The surface this antibody covers is a patch of β-strands and their connecting loops, where histidines, acidic side chains and arginines mingle with a few hydrophobic residues. It belongs to a DUF2188 domain-containing protein from Modestobacter, and the sequence shown may be just one domain of that protein.

Target: MAERHDIHVVPHDHEGWLVRRENQDEPIGNYATQAEAEEAGRTIAKEEKVELFVHSHTGQIRDRSTYGHDPRNIPG

Starting antibody Fv: VH: EVQLVESGGGLVKPGGSLKLSCTASGFTFSLEIMSWVRQTPEKRLEWVAFINGTGDDIYYPDTVKGRFTISRDNAENTLYLQMSSLKSEDTAIYYCARQYFPSFKYWGLGTTLTVSS VL: DIQMTQSPSSLSASLGGRVTITCKASQDVKLNLAWYQHKPGKGPRLLIHYISRLQPGIPSRFSGSGSGRDYSFSISNLEPEDVATYYCLQNQDLFSFGAGTKLELK

This is the structural model for those sequences.
Amino acid sequence: MAERHDIHVVPHDHEGWLVRRENQDEPIGNYATQAEAEEAGRTIAKEEKVELFVHSHTGQIRDRSTYGHDPRNIPG
Amino acid sequence: EVQLVESGGGLVKPGGSLKLSCTASGFTFSLEIMSWVRQTPEKRLEWVAFINGTGDDIYYPDTVKGRFTISRDNAENTLYLQMSSLKSEDTAIYYCARQYFPSFKYWGLGTTLTVSS
Amino acid sequence: DIQMTQSPSSLSASLGGRVTITCKASQDVKLNLAWYQHKPGKGPRLLIHYISRLQPGIPSRFSGSGSGRDYSFSISNLEPEDVATYYCLQNQDLFSFGAGTKLELK
């Protein structure tokens, strides 16, 4: 089975944002705005059929988007 | 392998100052949000400081605001906590922690500060 | 500020048994709830985040559940390595930990 990695949009600096895979240290990309990072992260999450989590500047989950096929909404 | 190594703890009198360091390796330090978290003698865990990757977003709880300053040197892969106006309630083991979605996943072994007359 | 009320403060249980620890938040913490194990001389170890998602390498005998303000953490089939202090963490509004639960085996 392919390893599943949900996609996270997380802060990097006051204006910068990272797109990262859960449980992987290397970021996928670094973006100047949250909107750009969300766009990139959403594209990846849709392609890989995983969840997208968007975080605040202090790391709280603010948005969760599900693109997988799970009728019971398994967390993660 | 991710490693975080704290140092600089010691015994300080009330009202004194001390600077803690945390040396990081095994990851790209400048990309990572870092925090200091302390464990009191009563075994409570308390978050005390947050800094983003470049150091332009910094947060503290009210208990230490104005007395503690978190900073980082990304060229030296080092996180700092400058503590001043120390109180007996600041006695704790201080941990350097790396944030990971949004929970703290990677922690050092800690360095001990004792504030005592 | 969100306060986390963790109970009990200590537990004593037998090998192979099951224990449950609870945390009650003063406000809804949504998905922003995690559980840690802490042993002396080491940094805390993240076991569970997002209420119920196990970290890689954590045995399935650890579990988490809850919603809103009420959260539970359970260990089944207790082993000697589970002797530790356990903490919940909320990250809905900055960070605050529960007071901890010390687990001992009989």

Residues are numbered sequentially along each chain, with no antibody numbering scheme. All structures and outcomes here are computed, so better binding means a better predicted interface, untested by experiment.

The first design, heavy-chain p.Ile33Leu in CDR-H1, is level with the starting antibody by the score. Isoleucine only grazes the target's Pro11, while leucine rests against it. That small gain in contact brings no clear benefit, and the swap is set aside.

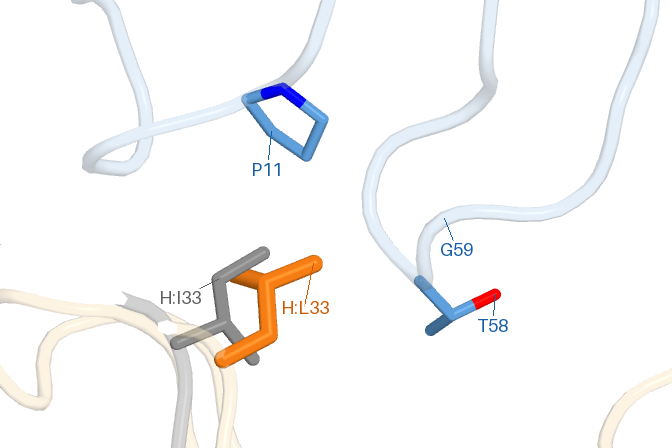
Heavy-chain p.Ile33Leu near target Pro11, Thr58 and Gly59, with the old side chain in gray, the new one in orange and target residues in blue. These views use one predicted model apiece and draw its polar contacts as dashes; some don't hold up in repeat predictions, and the text doesn't count them.

With light-chain p.Ser52Pro in CDR-L2, predicted affinity holds steady. Serine brushes the target's Pro75 and proline makes no lasting contact, so there seems to be little at stake here. The starting antibody remains the best design so far.

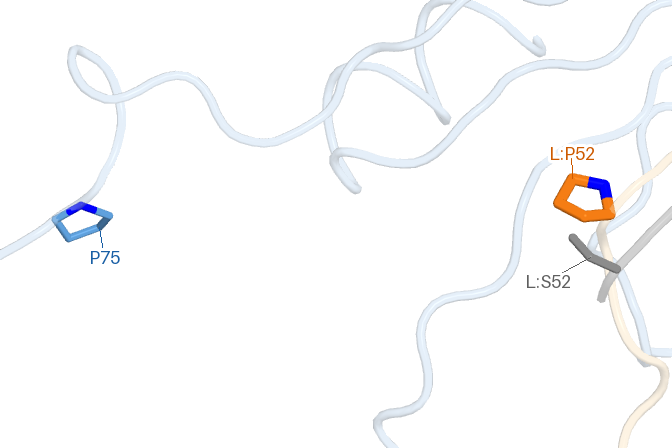
Light-chain p.Ser52Pro with target Pro75.

Heavy-chain p.Leu31Lys is predicted to destabilize the complex. This CDR-H1 leucine lies against the target's His12, Leu18 and Pro27, and lysine keeps only His12. Two hydrogen bonds from CDR-H2 to the target's backbone also disappear. A flexible, charged side chain probably fits this largely nonpolar patch poorly.

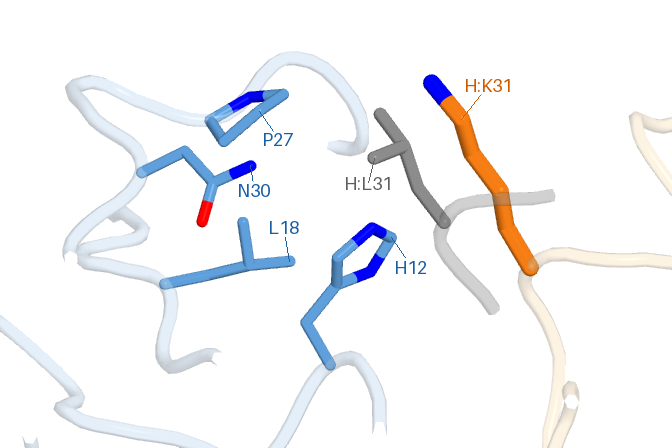
Heavy-chain p.Leu31Lys among target His12, Leu18, Pro27 and Asn30.

Heavy-chain p.Asp56Ser in CDR-H2 increases predicted affinity sharply. The aspartate sits close to the target's Asp13, putting two negative charges together. Serine hydrogen-bonds to Asp13 instead and preserves the bond to the backbone of target His14, while heavy-chain Thr54 gains its own bond to Asp13. Trading repulsion for hydrogen bonds likely explains the gain, and this becomes the best design so far.

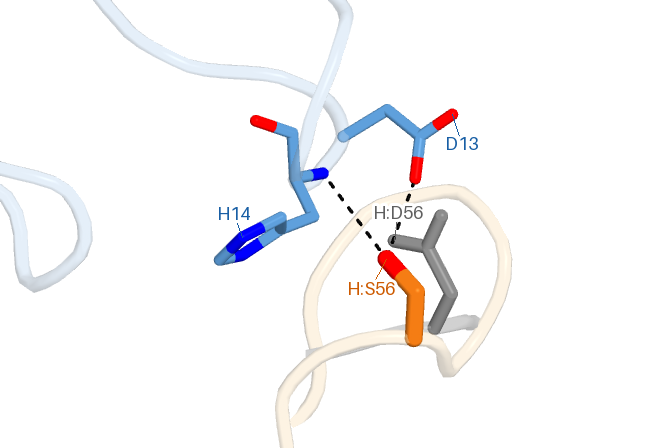
Heavy-chain p.Asp56Ser beside target Asp13 and His14.

On that background, heavy-chain p.Leu31Ile is inferior by the score, and leucine stays. Isoleucine still touches the target's His12 and Leu18 and also reaches Pro27, so these contacts do not explain the decline. Branching closer to the backbone may suit the loop less well.

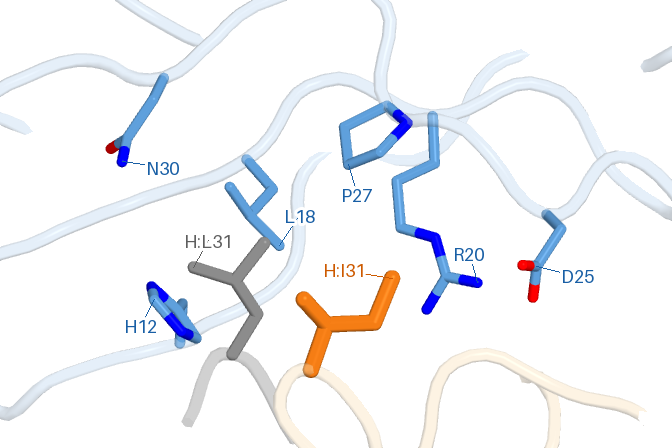
Heavy-chain p.Leu31Ile with target His12, Leu18, Pro27 and their neighbors.

Heavy-chain p.Ile33Leu returns, now alongside Ser56, and is predicted to stabilize the complex. Both side chains press against the target's Pro11 here, leaving no obvious structural reason for the gain. Leu33 is carried forward, a reminder that the same swap can fare differently in different backgrounds.

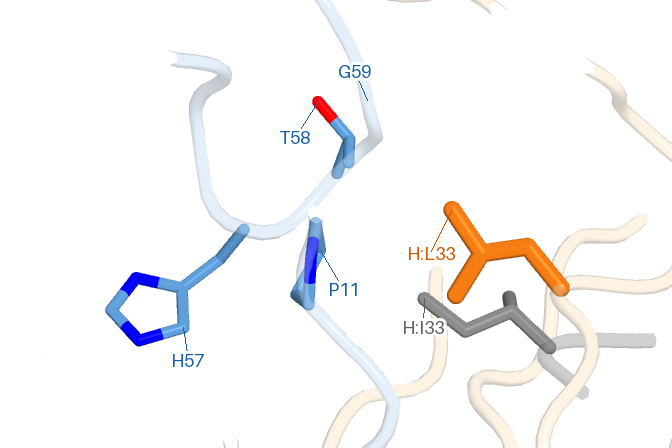
Heavy-chain p.Ile33Leu near target Pro11, His57, Thr58 and Gly59.

The heavy-chain combination p.Leu31Val/p.Ser56Gly/p.Tyr100Trp is far inferior by the score and is dropped. Valine keeps leucine's contacts, but glycine loses the hydrogen bonds to the target's Asp13 and His14. In CDR-H3, tryptophan lies against target Arg20, Glu22 and Asn23 without tyrosine's bonds to the backbone of Asn23 and Gln24. The missing hydrogen bonds are plausible causes, though no single swap can be blamed.

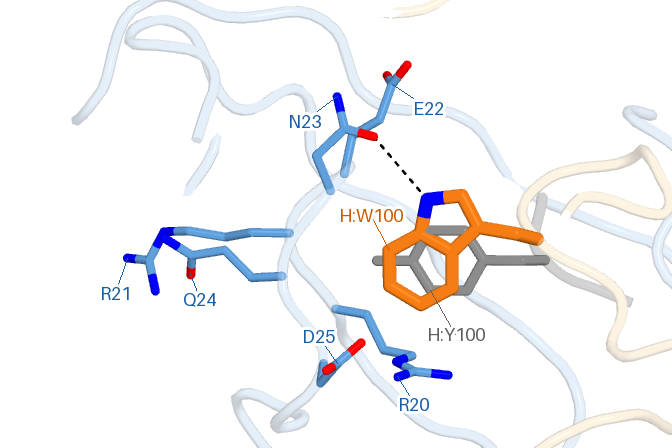
Heavy-chain p.Tyr100Trp beside the target stretch from Arg20 to Asp25.

Predicted affinity decreases steeply with heavy-chain p.Arg98Asn in CDR-H3. Arginine forms a salt bridge with the target's Asp25, whereas the shorter, neutral asparagine has no stable contact. Neither removing a positive charge near target Arg20 nor new bonds from heavy-chain Thr28 to Asp25 makes up for it. The bridge appears well worth the nearby repulsion, and Arg98 stays.

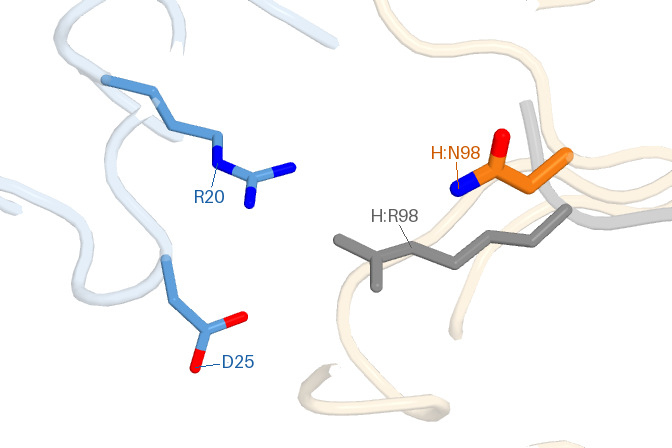
Heavy-chain p.Arg98Asn with target Arg20 and Asp25.

A framework swap, light-chain p.His49Val, is predicted to destabilize the complex and is not kept. Histidine hydrogen-bonds to the target's Glu22, which valine's side chain cannot do. The bridge from heavy-chain Arg98 to target Asp25 goes too, suggesting that a residue outside the CDRs can help seat the wider interface.

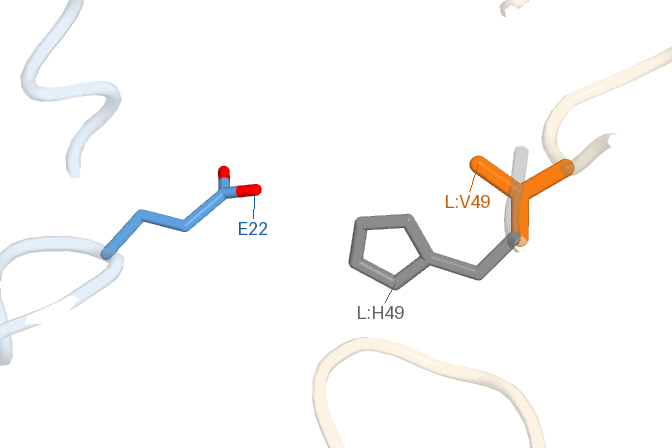
Light-chain p.His49Val with target Glu22.

Light-chain p.Tyr50Glu in CDR-L2 leaves predicted affinity about the same. Glutamate gives up tyrosine's hydrogen bond and packing with the target's His8 and brings a like charge near Glu22, though it still touches Phe53 and Ile61. The contacts do not show why this is tolerated. With nothing gained, tyrosine remains.

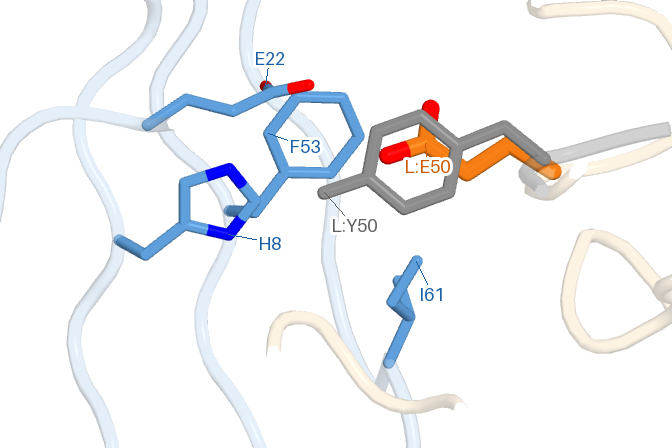
Light-chain p.Tyr50Glu among target His8, Glu22, Phe53 and Ile61.

Heavy-chain p.Lys105His in CDR-H3 is predicted to destabilize the complex greatly and is discarded. Lysine only skims the target's Asn23 and histidine has no lasting contact, so the effect is probably indirect. Heavy-chain Arg98 loses its bridge to target Asp25, and heavy-chain Glu32 ends up near that same negative charge. Lysine may help keep these charges favorably arranged.

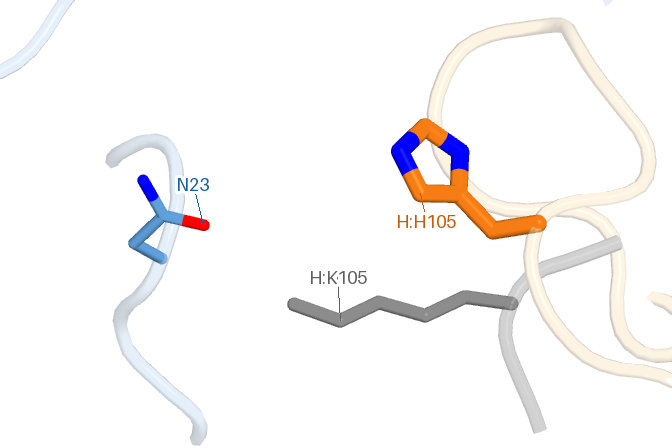
Heavy-chain p.Lys105His with target Asn23.

A design joining heavy-chain p.Tyr59Leu with light-chain p.Lys30Trp/p.Gln92Asp is superior by the score. Leucine takes over tyrosine's contact with the target's Thr58. In CDR-L1, where lysine had no steady partner, tryptophan spreads across target Ile61, Arg62, Asp63 and Arg64. In CDR-L3, aspartate turns a glancing contact into a salt bridge and a backbone hydrogen bond with target Arg62. A broad ring and an acid both make sense along this arginine-bearing stretch, but their shares of the gain cannot be separated here. All three swaps enter the best design so far.

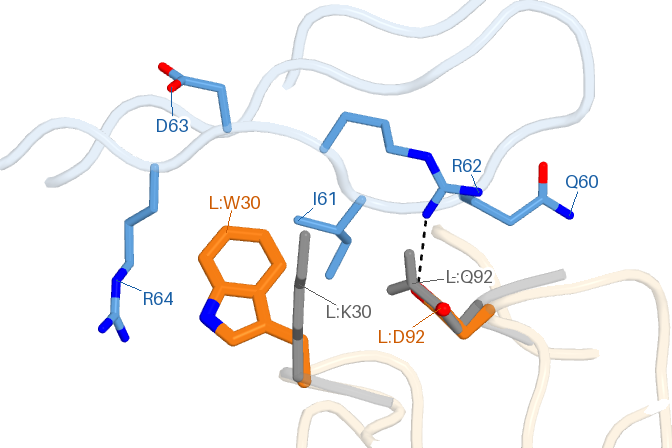
Light-chain p.Lys30Trp/p.Gln92Asp along target Gln60 to Arg64.

Combining heavy-chain p.Glu32Gly with light-chain p.Leu31Ile/p.Asn91Gly decreases predicted affinity by a wide margin. Heavy-chain Glu32 had been near the target's Asp25 but also formed a salt bridge with Arg20, which glycine loses. Light-chain position 91 loses its backbone bond to target Gln60, and light-chain position 31 trades target Arg64 for Phe53. The lost bridge and two flexible glycines are reasonable suspects, and none of the swaps is kept.

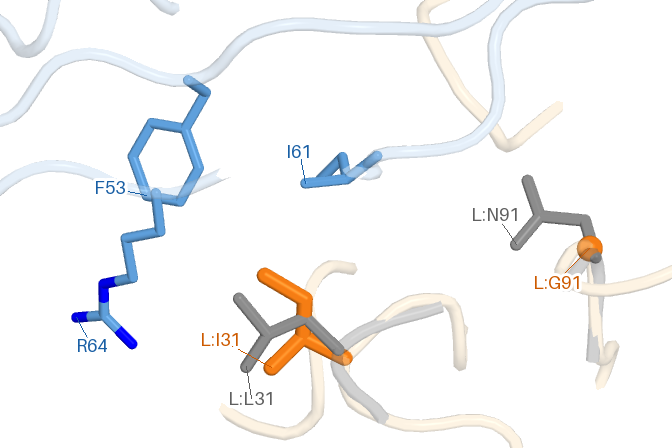
Light-chain p.Leu31Ile/p.Asn91Gly with target Phe53, Ile61 and Arg64.

The score does not separate heavy-chain p.Phe27Tyr from the best design so far. Either ring sits at the fringe of the target's Asp25, and the added hydroxyl finds no partner on the target. Phenylalanine stays in this CDR-H1 position.

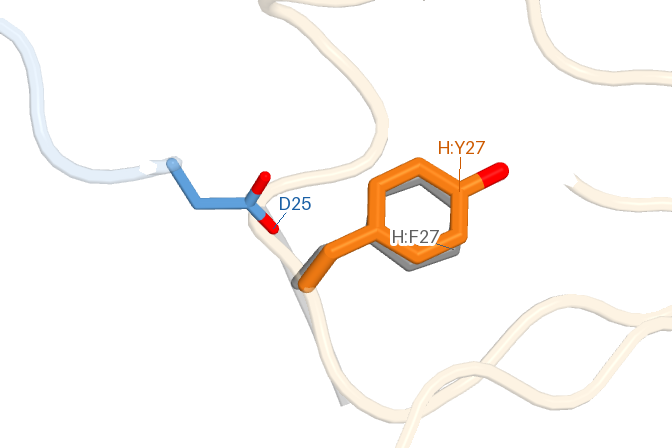
Heavy-chain p.Phe27Tyr with target Asp25.

On its own, light-chain p.Leu31Ile is predicted neither to stabilize nor to destabilize the complex, and it is not adopted. Isoleucine keeps the target's Ile61 and again exchanges Arg64 for Phe53. This suggests that the earlier triple swap suffered from one or both glycines, or from the combination.

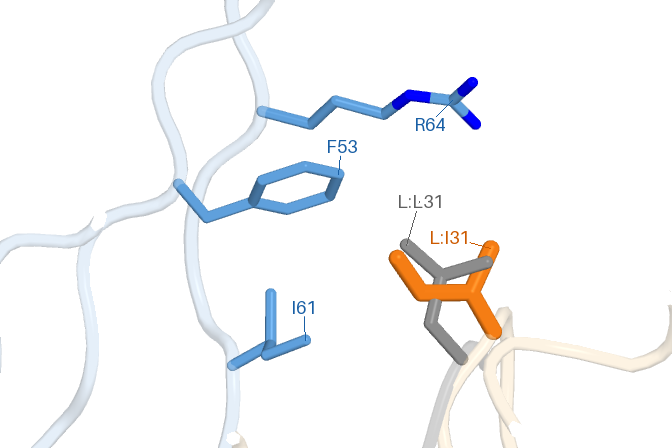
Light-chain p.Leu31Ile beside target Phe53, Ile61 and Arg64.

Predicted affinity is essentially unchanged by heavy-chain p.Phe101Leu in CDR-H3. Leucine preserves the packing against the target's His8 and Val10 and touches Glu22 in place of Arg20. Hydrophobic bulk seems sufficient here even without a ring, although phenylalanine is retained.

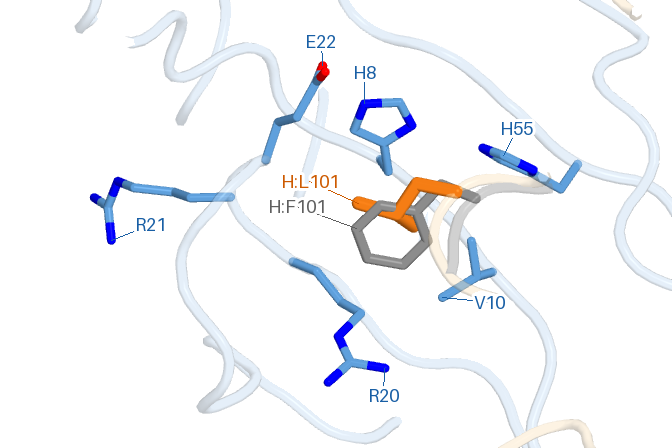
Heavy-chain p.Phe101Leu with target His8, Val10, Arg20, Glu22 and their neighbors.

Light-chain p.Asn32Leu in CDR-L1 is inferior by the score. Both residues touch the target's Ile61, but only asparagine hydrogen-bonds to its backbone. Light-chain Trp30 also loses its packing on target Arg62, and light-chain Asp92 its salt bridge. The amide probably helps hold this stretch of target against the light chain, and it stays.

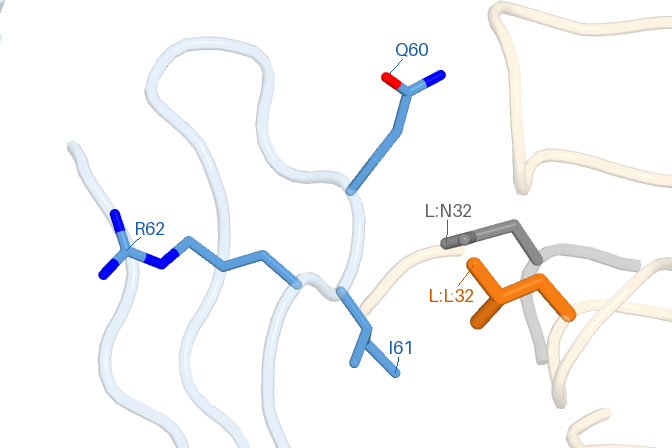
Light-chain p.Asn32Leu beside target Gln60, Ile61 and Arg62.

With light-chain p.Asp92Asn, the complex is predicted to be about as stable as before, so aspartate remains. Asparagine keeps the backbone bond to the target's Arg62 and replaces the salt bridge with a hydrogen bond. The negative charge itself therefore looks dispensable.

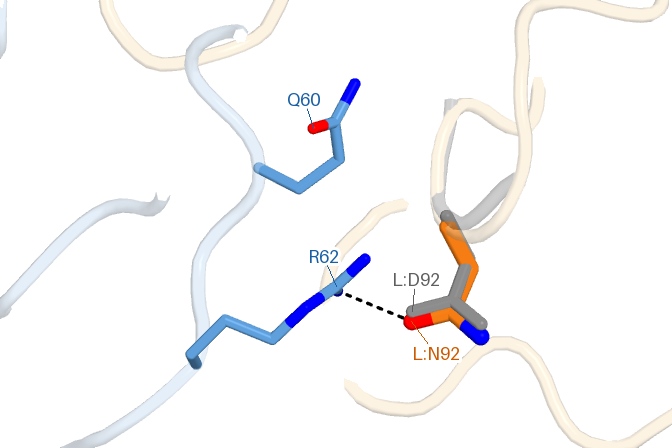
Light-chain p.Asp92Asn with target Gln60 and Arg62.

The best design overall carries heavy-chain p.Ile33Leu/p.Asp56Ser/p.Tyr59Leu and light-chain p.Lys30Trp/p.Gln92Asp. It is far superior to the starting antibody by the score, and its interface is predicted with confidence.

Final antibody Fv: VH: EVQLVESGGGLVKPGGSLKLSCTASGFTFSLELMSWVRQTPEKRLEWVAFINGTGSDILYPDTVKGRFTISRDNAENTLYLQMSSLKSEDTAIYYCARQYFPSFKYWGLGTTLTVSS VL: DIQMTQSPSSLSASLGGRVTITCKASQDVWLNLAWYQHKPGKGPRLLIHYISRLQPGIPSRFSGSGSGRDYSFSISNLEPEDVATYYCLQNDDLFSFGAGTKLELK

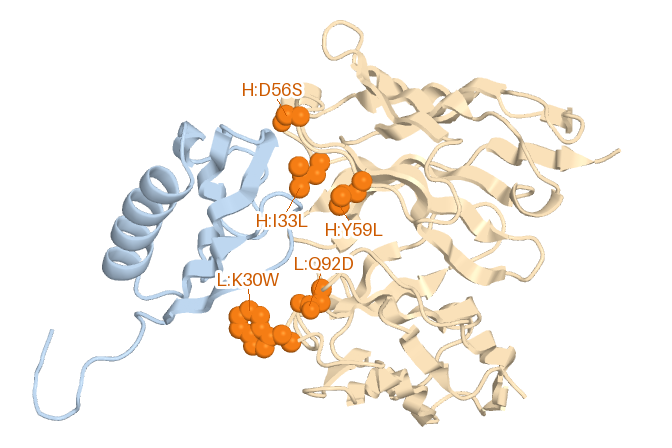
The whole final complex, with the target in pale blue, the antibody in pale orange and side chains that differ from the start as orange spheres.

On the heavy chain, the predictions favor a small, neutral hydrogen-bonding residue at position 56, facing the target's Asp13 and His14. They favor leucine at 31 against target His12 and Leu18 and, once Ser56 is present, leucine at 33 against Pro11. Heavy-chain Arg98 should keep its bridge to target Asp25, with Lys105 as likely indirect support, and position 101 accepts phenylalanine or leucine over target His8 and Val10. Heavy-chain Glu32 and Tyr100 also look worth keeping, though they were only changed in combinations.

On the light chain, the predictions favor hydrogen-bond donors at 32, for the backbone of target Ile61, and at 49, for target Glu22. They also favor a large aromatic at 30 over target Ile61 to Arg64, together with aspartate or asparagine at 92 for Arg62, although that gain came as a package with heavy-chain Leu59. The changes they disfavor are an acid beside target Asp13, lysine or isoleucine at heavy-chain 31, nonpolar replacements for those two light-chain donors, and swaps that break the salt bridge to target Asp25.